Biochemist: How does the starting antibody Fv sit on its target, adenosylmethionine decarboxylase from an Acidobacteriota bacterium?

The target sequence is MAVGKHIAPLRQSARSGQTRRHVLIDAWGSPAERLDDAEGIRALLERVVNVLGATLLDLSLRRFSPQGVTAVAMLAESHLAVHTWPELNYFAADLFYCGAGDSEKAMQLLVEELGAVEVRQHDVARGYDQRPAPVEAPAPSGGTQ

The starting design is VH: QVQLVQSGAEVKKPGASVKVSCKASGYTFTKYSISWVRQAPGQGLEWMGVITSYGATYYAQKLQGRVTMTTDTSTSTAYMELRSLRSDDTAVYYCARRQKNKMDVWGQGTTVTVSS VL: DIQMTQSPSSLSASVGDRVTITCRASEDIGSYFSWYQQKPGKAPKLLIYAADSLQTGVPSRFSGSGSGTDFTLTISSLQPEDFATYYCQQISIGRTFGQGTKLEIK

Structure prediction before any mutation:
Amino acid sequence: MAVGKHIAPLRQSARSGQTRRHVLIDAWGSPAERLDDAEGIRALLERVVNVLGATLLDLSLRRFSPQGVTAVAMLAESHLAVHTWPELNYFAADLFYCGAGDSEKAMQLLVEELGAVEVRQHDVARGYDQRPAPVEAPAPSGGTQ
Amino acid sequence: QVQLVQSGAEVKKPGASVKVSCKASGYTFTKYSISWVRQAPGQGLEWMGVITSYGATYYAQKLQGRVTMTTDTSTSTAYMELRSLRSDDTAVYYCARRQKNKMDVWGQGTTVTVSS
Amino acid sequence: DIQMTQSPSSLSASVGDRVTITCRASEDIGSYFSWYQQKPGKAPKLLIYAADSLQTGVPSRFSGSGSGTDFTLTISSLQPEDFATYYCQQISIGRTFGQGTKLEIK
């Protein structure tokens, strides 16, 4: 069921020129209790995926002792992952997404609901078309071997 | 009703310190962070820092080493202390409650004047 | 520090006009961005958070848009009470404000 958005396109090798966006987040200052709330994080990730308009294929979540959560949402449009360190009031998240949905709104919901004070975001272009142009090799010195 | 009530105006000499208080009411104090913002006469807003609900502090880089933010949960009061005052520290100092990524409730402001 | 540059620094407009104020960040800040209104002698008032979300109690003539480095505040039909100075703020790292845009009603 789409929540007010068009269904995001499935991952397609034939879509030429499409740039895939990989959003990476470091976030500081979150309350420890939110970062250790595994069921809250599960529900939050489901909402984030819904805001994104992505298709959720699977959601794996693990609690750690004495605290901390790792969760990975497998999407038809790649993935969303979150790792929390309640003892540091810190979490890292990444969204690798090739769909048409609003990645900014989705990641902002995550940051807001986990209560971060400071957030650093990096956006990385990914894809087959990101292969660097070859560097011209120096002329061979002898031509033997 | 959610309120932040700040301490009164201060007049200080250069080199002194000032400590401004911000008393909260109408909400669960320990659930929210408190930010501090100042505004020099005729100038724009300058963010100073934040103290989280659990006591961690994040300060503006230019104030690092001169500012200390604390809370007293038994009185629901936040404090901001600025040391080694200079004339360009003359400003109105505001506290604001931080809810998620917004400062939604502000104190009335405290005027601090630094003059010889 | 992330620098926030507002344009214009001052602006005059008539009641009923559509007004646009812009803010540019020195680096990509996603949508970690807010708009504030301040009237003389008063504390700032939050208008827009998360770049485009309207704060409770703020009239619907105010709207925000943008992400990354370029952000816009729009007042769709200017009212006399909108005379104020407007500040943008990034809320990523360091939480810096723009220098302000003074709006005068003519």

Structural biologist: Each effect rests on a prediction of the interface, so structures and outcomes alike are computed, not measured. Numbering is sequential along each chain; binder residues carry VH or VL, and the rest are the target's.

The Fv straddles a target strand and the neighbouring helix. VL Ser92 pairs backbone to backbone with Val119, while VL Arg95 and VH Arg98 hydrogen-bond to the backbones of Val117 and Ala116. VL Tyr32 bridges strand and helix, VH Lys100 forms a salt bridge with Glu113, and VH Tyr54 and VH Tyr58 cover the loop around Gly29.

Biochemist: Does leucine in place of VL Gly30 make a stronger binder or a weaker one?

Structural biologist: A far weaker one, by prediction. The glycine only grazes Glu104 and Gln121, and with leucine the complex has no reliable arrangement. A bulky, greasy side chain may fit poorly between those polar neighbours. The starting design remains the running best.

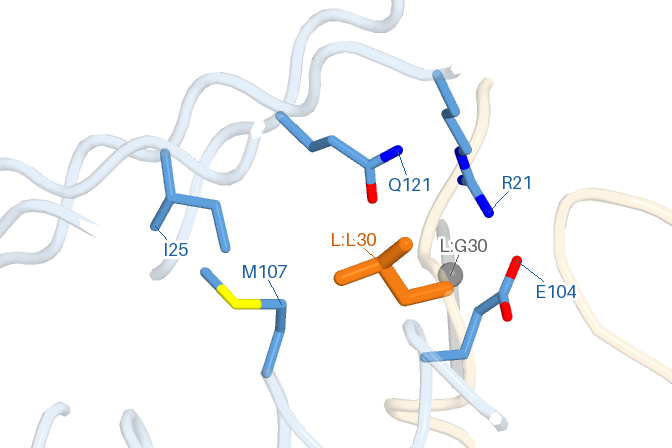
Leucine in place of VL Gly30 near Glu104, Met107 and Gln121, with the old residue gray, the new orange and the target's residues blue. Dashes in these pictures mark polar contacts in a single prediction; the description keeps to bonds found in a majority of the models.

Biochemist: Is methionine in place of VL Ala50 beneficial, detrimental or neutral?

Structural biologist: Neutral in the prediction, so alanine stays. Methionine rests against Gln108, which alanine hardly reaches, but VL Ser31 loses its hydrogen bond there and VL Tyr32 loses contact with Gln108 and Val111. The gain and losses may cancel.

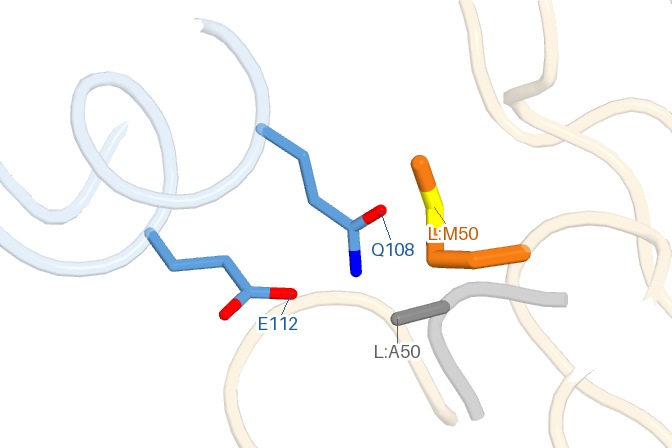
Methionine in place of VL Ala50, with Gln108 and Glu112.

Biochemist: Would phenylalanine in place of VH Asn101 be preferred over the running best?

Structural biologist: Yes, it is predicted to bind better and is carried forward. Asparagine lies against Glu112 alone, whereas the ring also reaches Val111, Ala116, Val117 and Val119. This largely nonpolar patch between helix and strand probably suits a hydrophobic side chain better than an amide.

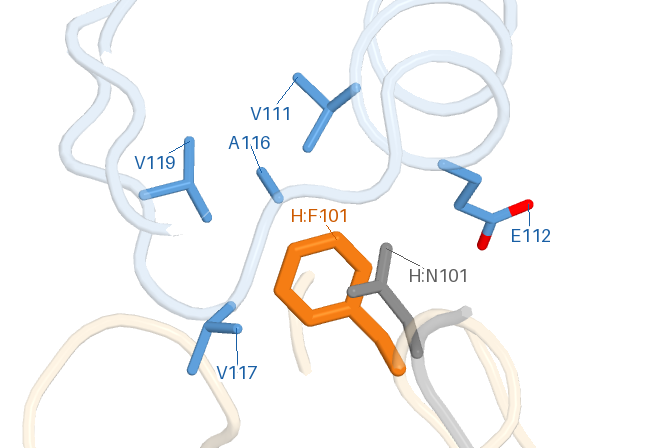
Phenylalanine in place of VH Asn101, among Val111, Glu112, Ala116, Val117 and Val119.

Biochemist: True or false: isoleucine in place of VL Asp28 weakens binding.

Structural biologist: False; predicted binding barely shifts, and aspartate stays. Both side chains merely brush Gln121, though VL Ser31 gains a backbone hydrogen bond to Glu104. Removing a negative charge near Asp123 brings no evident benefit, suggesting that any repulsion is mild.

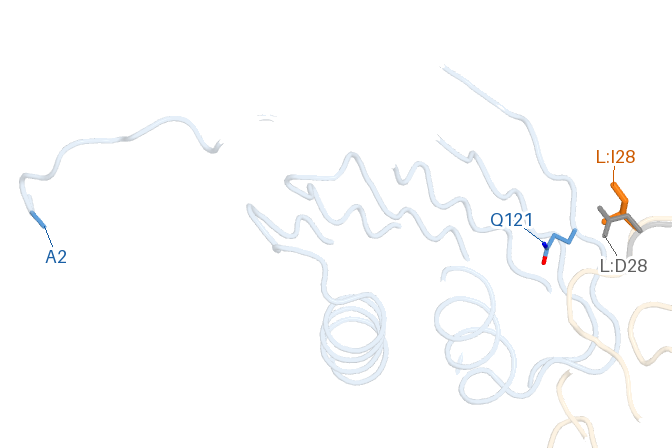
Isoleucine in place of VL Asp28, with the target's Ala2 and Gln121.

Biochemist: Does tyrosine in place of VL Arg95 raise, lower or preserve binding?

Structural biologist: It raises predicted binding and joins the running best. Both residues lie against Val117 and hydrogen-bond to its backbone, so the contacts don't explain the gain. Possibly a neutral ring is easier to bury beside valine than a positive charge.

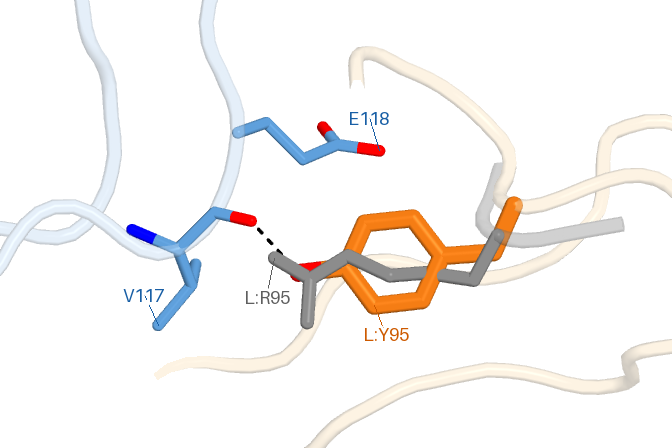
Tyrosine in place of VL Arg95, beside Val117 and Glu118.

Biochemist: Take arginine in place of VH Tyr54 together with tyrosine in place of VL Ser31. Stronger or weaker?

Structural biologist: Weaker, as modelled, and neither is kept. Arginine gains a salt bridge with Glu33 but gives up hydrogen bonds to the Gly29 and Ser30 backbones, and packing that extends to Pro31 and Asn89. VL Tyr31 trades a backbone hydrogen bond with Glu104 for a bond to Asp102 and contact with Asp102, Glu104 and Lys105. Losing the loop contacts may be the cost, but this step doesn't separate the changes.

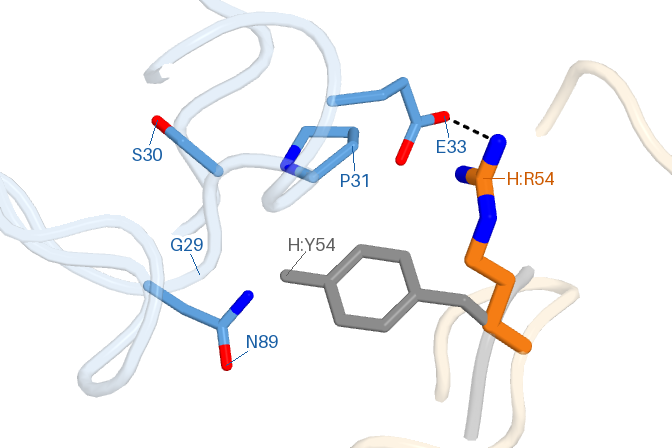
Arginine in place of VH Tyr54, with Gly29, Ser30, Pro31, Glu33 and Asn89.

Biochemist: Which label fits threonine in place of VL Ser31: beneficial, detrimental or neutral?

Structural biologist: Neutral, by prediction. Serine's backbone hydrogen bond to Glu104 gives way to a bond from threonine to Gln108, apparently an even trade along the helix. Serine stays.

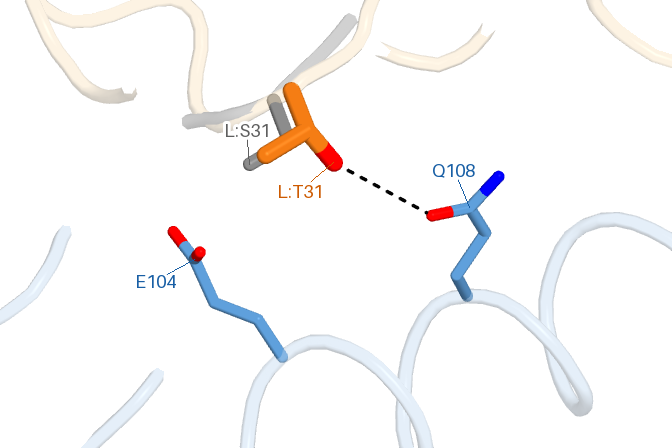
Threonine in place of VL Ser31, near Glu104 and Gln108.

Biochemist: Would phenylalanine in place of VH Tyr58, plus threonine in place of VL Ser31, be preferred?

Structural biologist: No; neither design is expected to bind better, so the running best stands. Phenylalanine keeps the packing against Trp28, Gly29, Val117 and Glu118 but cannot hydrogen-bond to the Gly29 backbone. The threonine here only skims Glu104 and Gln108. The tyrosine's hydroxyl therefore seems dispensable.

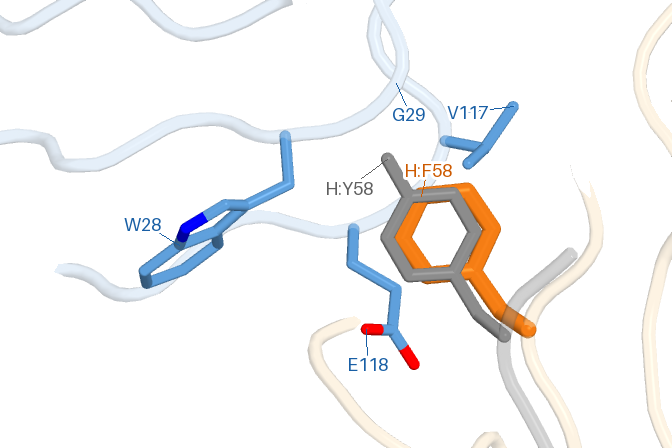
Phenylalanine in place of VH Tyr58, with Trp28, Gly29, Val117 and Glu118.

Biochemist: True or false: aspartate in place of VL Tyr32 makes a weaker binder.

Structural biologist: True, far weaker in the prediction, so tyrosine stays. Its ring spans Gln108 and Val119, while the aspartate variant cannot be placed with confidence. A short, charged side chain probably both loses that packing and sits badly near valine on an acidic face.

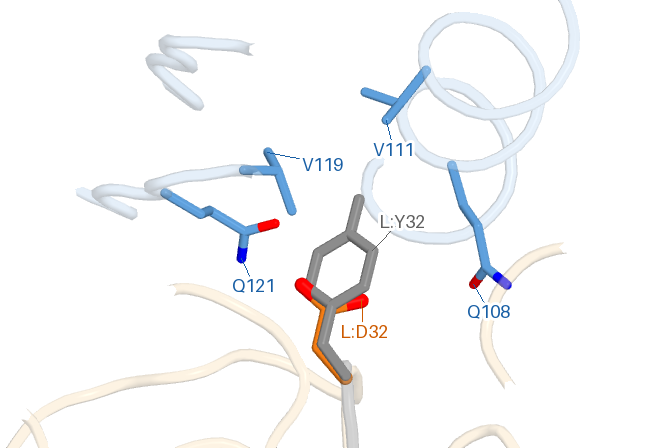
Aspartate in place of VL Tyr32, overlaid on the earlier design's pose, with Gln108, Val111, Val119 and Gln121.

Biochemist: Does alanine in place of VL Ser92 raise, lower or preserve binding?

Structural biologist: It preserves computed binding, and this step leaves the running best unchanged. Serine's side-chain hydrogen bond to the Val119 backbone disappears, but the bond between the two backbones survives. That pairing needs no hydroxyl and seems to suffice.

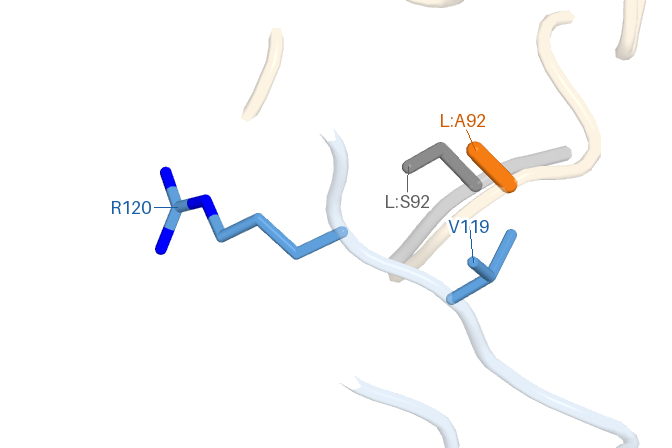
Alanine in place of VL Ser92, beside Val119 and Arg120.

Biochemist: Is the binder stronger or weaker with asparagine in place of VL Gly30?

Structural biologist: Neither; it is predicted to bind equivalently, and glycine stays. Asparagine nestles against Gln121 and hydrogen-bonds to it, as VL Tyr32 now does too, without net benefit. The position can evidently hold a side chain, so leucine's trouble may be its greasiness or shape.

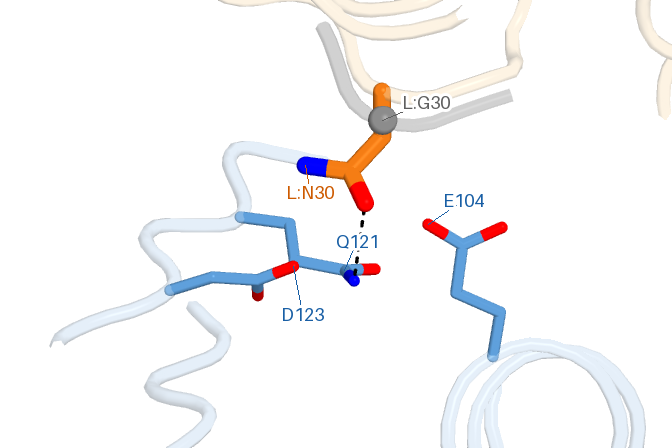
Asparagine in place of VL Gly30, with Glu104, Gln121 and Asp123.

Biochemist: How would you label leucine in place of VH Phe101: beneficial, detrimental or neutral?

Structural biologist: Neutral, as computed, so phenylalanine remains. Leucine touches Gln108 and Glu112 but loses the ring's nonpolar partners, and VH Arg98 shifts its hydrogen bond from the Ala116 backbone to that of Val117. Hydrophobic character may matter more than the ring's particular contacts.

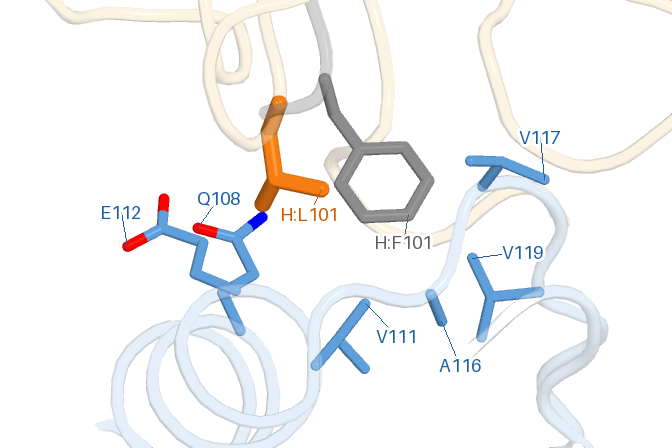
Leucine in place of VH Phe101, with Gln108, Val111, Glu112, Ala116, Val117 and Val119.

Biochemist: Would valine in place of VH Tyr54 be preferred for engaging the target?

Structural biologist: No, the running best is predicted to bind far better and stands. Tyrosine hydrogen-bonds to the Gly29 and Ser30 backbones and covers those residues, Pro31 and Asn89. Valine retains only Pro31, presumably because it lacks both the reach and the hydroxyl.

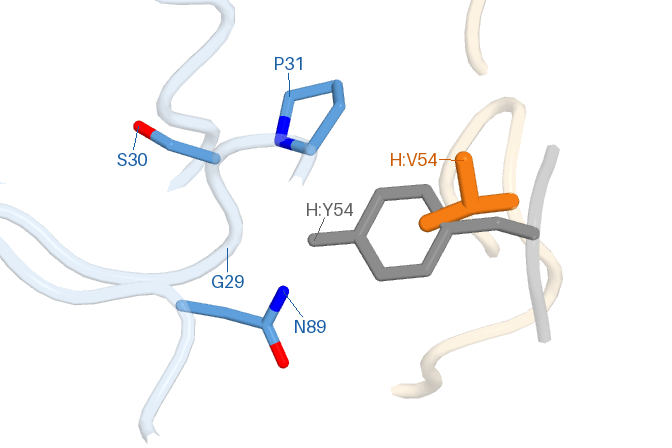
Valine in place of VH Tyr54, with Gly29, Ser30, Pro31 and Asn89.

Biochemist: True or false: leucine in place of VH Tyr58 weakens the binder.

Structural biologist: True, modelled binding weakens, and tyrosine stays. Leucine keeps Glu118 but loses Trp28, Gly29 and Val117, while VH Tyr54 loses packing against Gly29 and Asn89. Since phenylalanine is tolerated, a broad, flat ring seems to be what this surface needs.

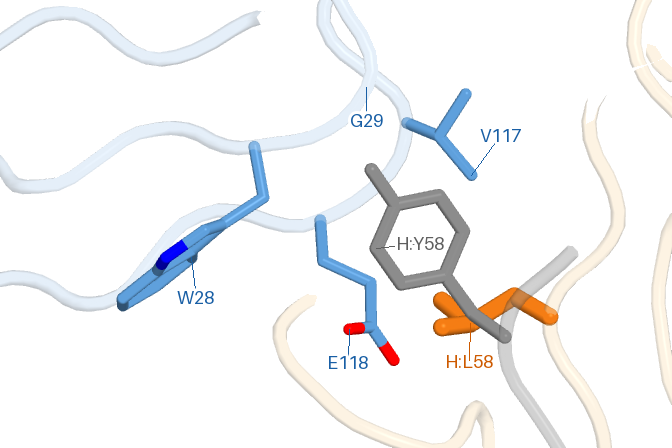
Leucine in place of VH Tyr58, with Trp28, Gly29, Val117 and Glu118.

Biochemist: Do aspartate in place of VH Ser33 and alanine in place of VL Ser92 together raise, lower or preserve binding?

Structural biologist: They raise predicted binding, and both enter the running best. Alanine again keeps the backbone pairing with Val119, and aspartate, like the serine it replaces, scarcely meets Val117. Alanine alone is neutral, which points to the aspartate or the combination, but the contacts offer no explanation.

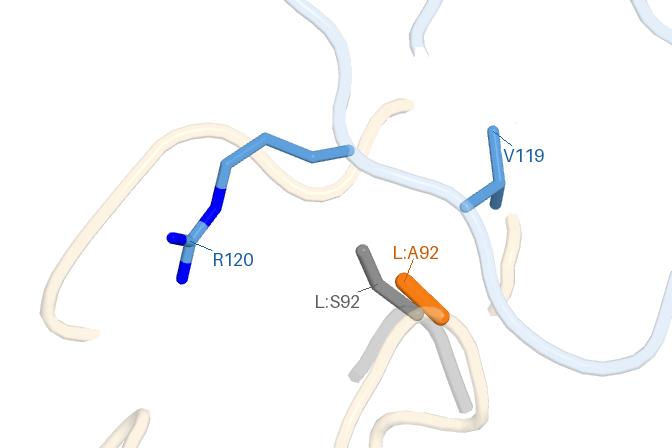
Alanine in place of VL Ser92, with Val119 and Arg120.

Biochemist: Does tryptophan in place of VH Tyr58 give a stronger binder or a weaker one?

Structural biologist: Neither; expected binding is about equal, so tyrosine is retained. In this running best, tyrosine contacts Gly29 and Glu118. Tryptophan loses the Gly29 hydrogen bond but adds Trp28 and Val117, while VL Ile93 gains Val119 and Arg120. Different aromatic rings appear to serve equally well.

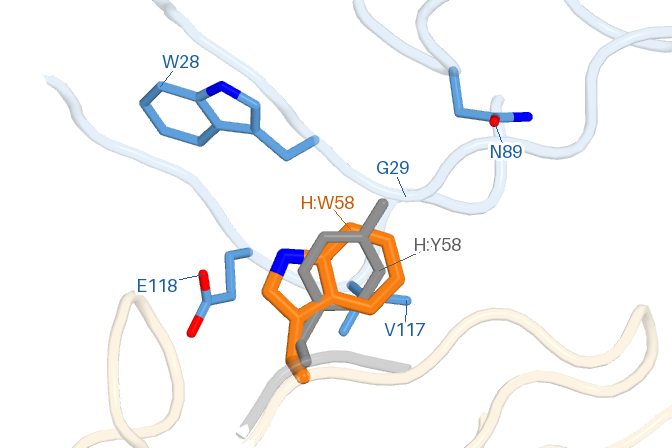
Tryptophan in place of VH Tyr58, with Trp28, Gly29, Asn89, Val117 and Glu118.

Biochemist: Is valine in place of VL Tyr32, with isoleucine in place of VL Ala92, beneficial, detrimental or neutral?

Structural biologist: Detrimental, by prediction, and both are dropped. Valine loses Val119 and hardly reaches Gln108. Isoleucine keeps the backbone pairing and leans on Val119, but VH Tyr58 loses Glu118 and VH Phe101 loses Val117. The missing ring is a plausible cause, though crowding by isoleucine could contribute.

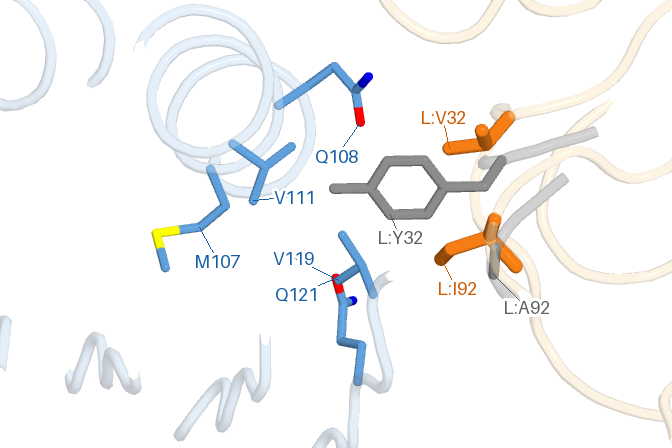
Valine in place of VL Tyr32 and isoleucine in place of VL Ala92, near Gln108, Val111 and Val119.

Biochemist: Which design is best overall?

Structural biologist: The one with VH Asp33, VH Phe101, VL Ala92 and VL Tyr95. It is predicted to bind far better than the start, with a confidently modelled interface.

Its sequence is VH: QVQLVQSGAEVKKPGASVKVSCKASGYTFTKYDISWVRQAPGQGLEWMGVITSYGATYYAQKLQGRVTMTTDTSTSTAYMELRSLRSDDTAVYYCARRQKFKMDVWGQGTTVTVSS VL: DIQMTQSPSSLSASVGDRVTITCRASEDIGSYFSWYQQKPGKAPKLLIYAADSLQTGVPSRFSGSGSGTDFTLTISSLQPEDFATYYCQQIAIGYTFGQGTKLEIK

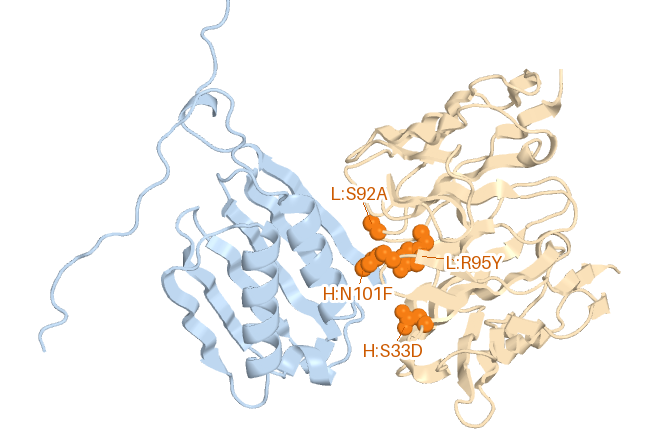
The whole final complex, with the target pale blue, the binder pale orange and side chains that differ from the start as orange spheres.

Biochemist: What does this target want from a binder?

Structural biologist: The predictions favor hydrogen bonds to its exposed backbone, surrounded by hydrophobic packing. At the Gly29 loop, that means tyrosine at VH 54 and an aromatic ring at VH 58. Between helix and strand, they favor tyrosine at VL 32 and phenylalanine or leucine at VH 101. Along the strand, they favor tyrosine over arginine at VL 95, and backbone pairing with Val119 from a small residue at VL 92, best as alanine together with aspartate at VH 33.

They argue against replacing the rings at VH 54, VH 58 or VL 32 with smaller, nonaromatic side chains, and against leucine at VL 30. Extra contacts around Gln108 and Gln121 bring no predicted gain, so touching more of the target is not enough by itself.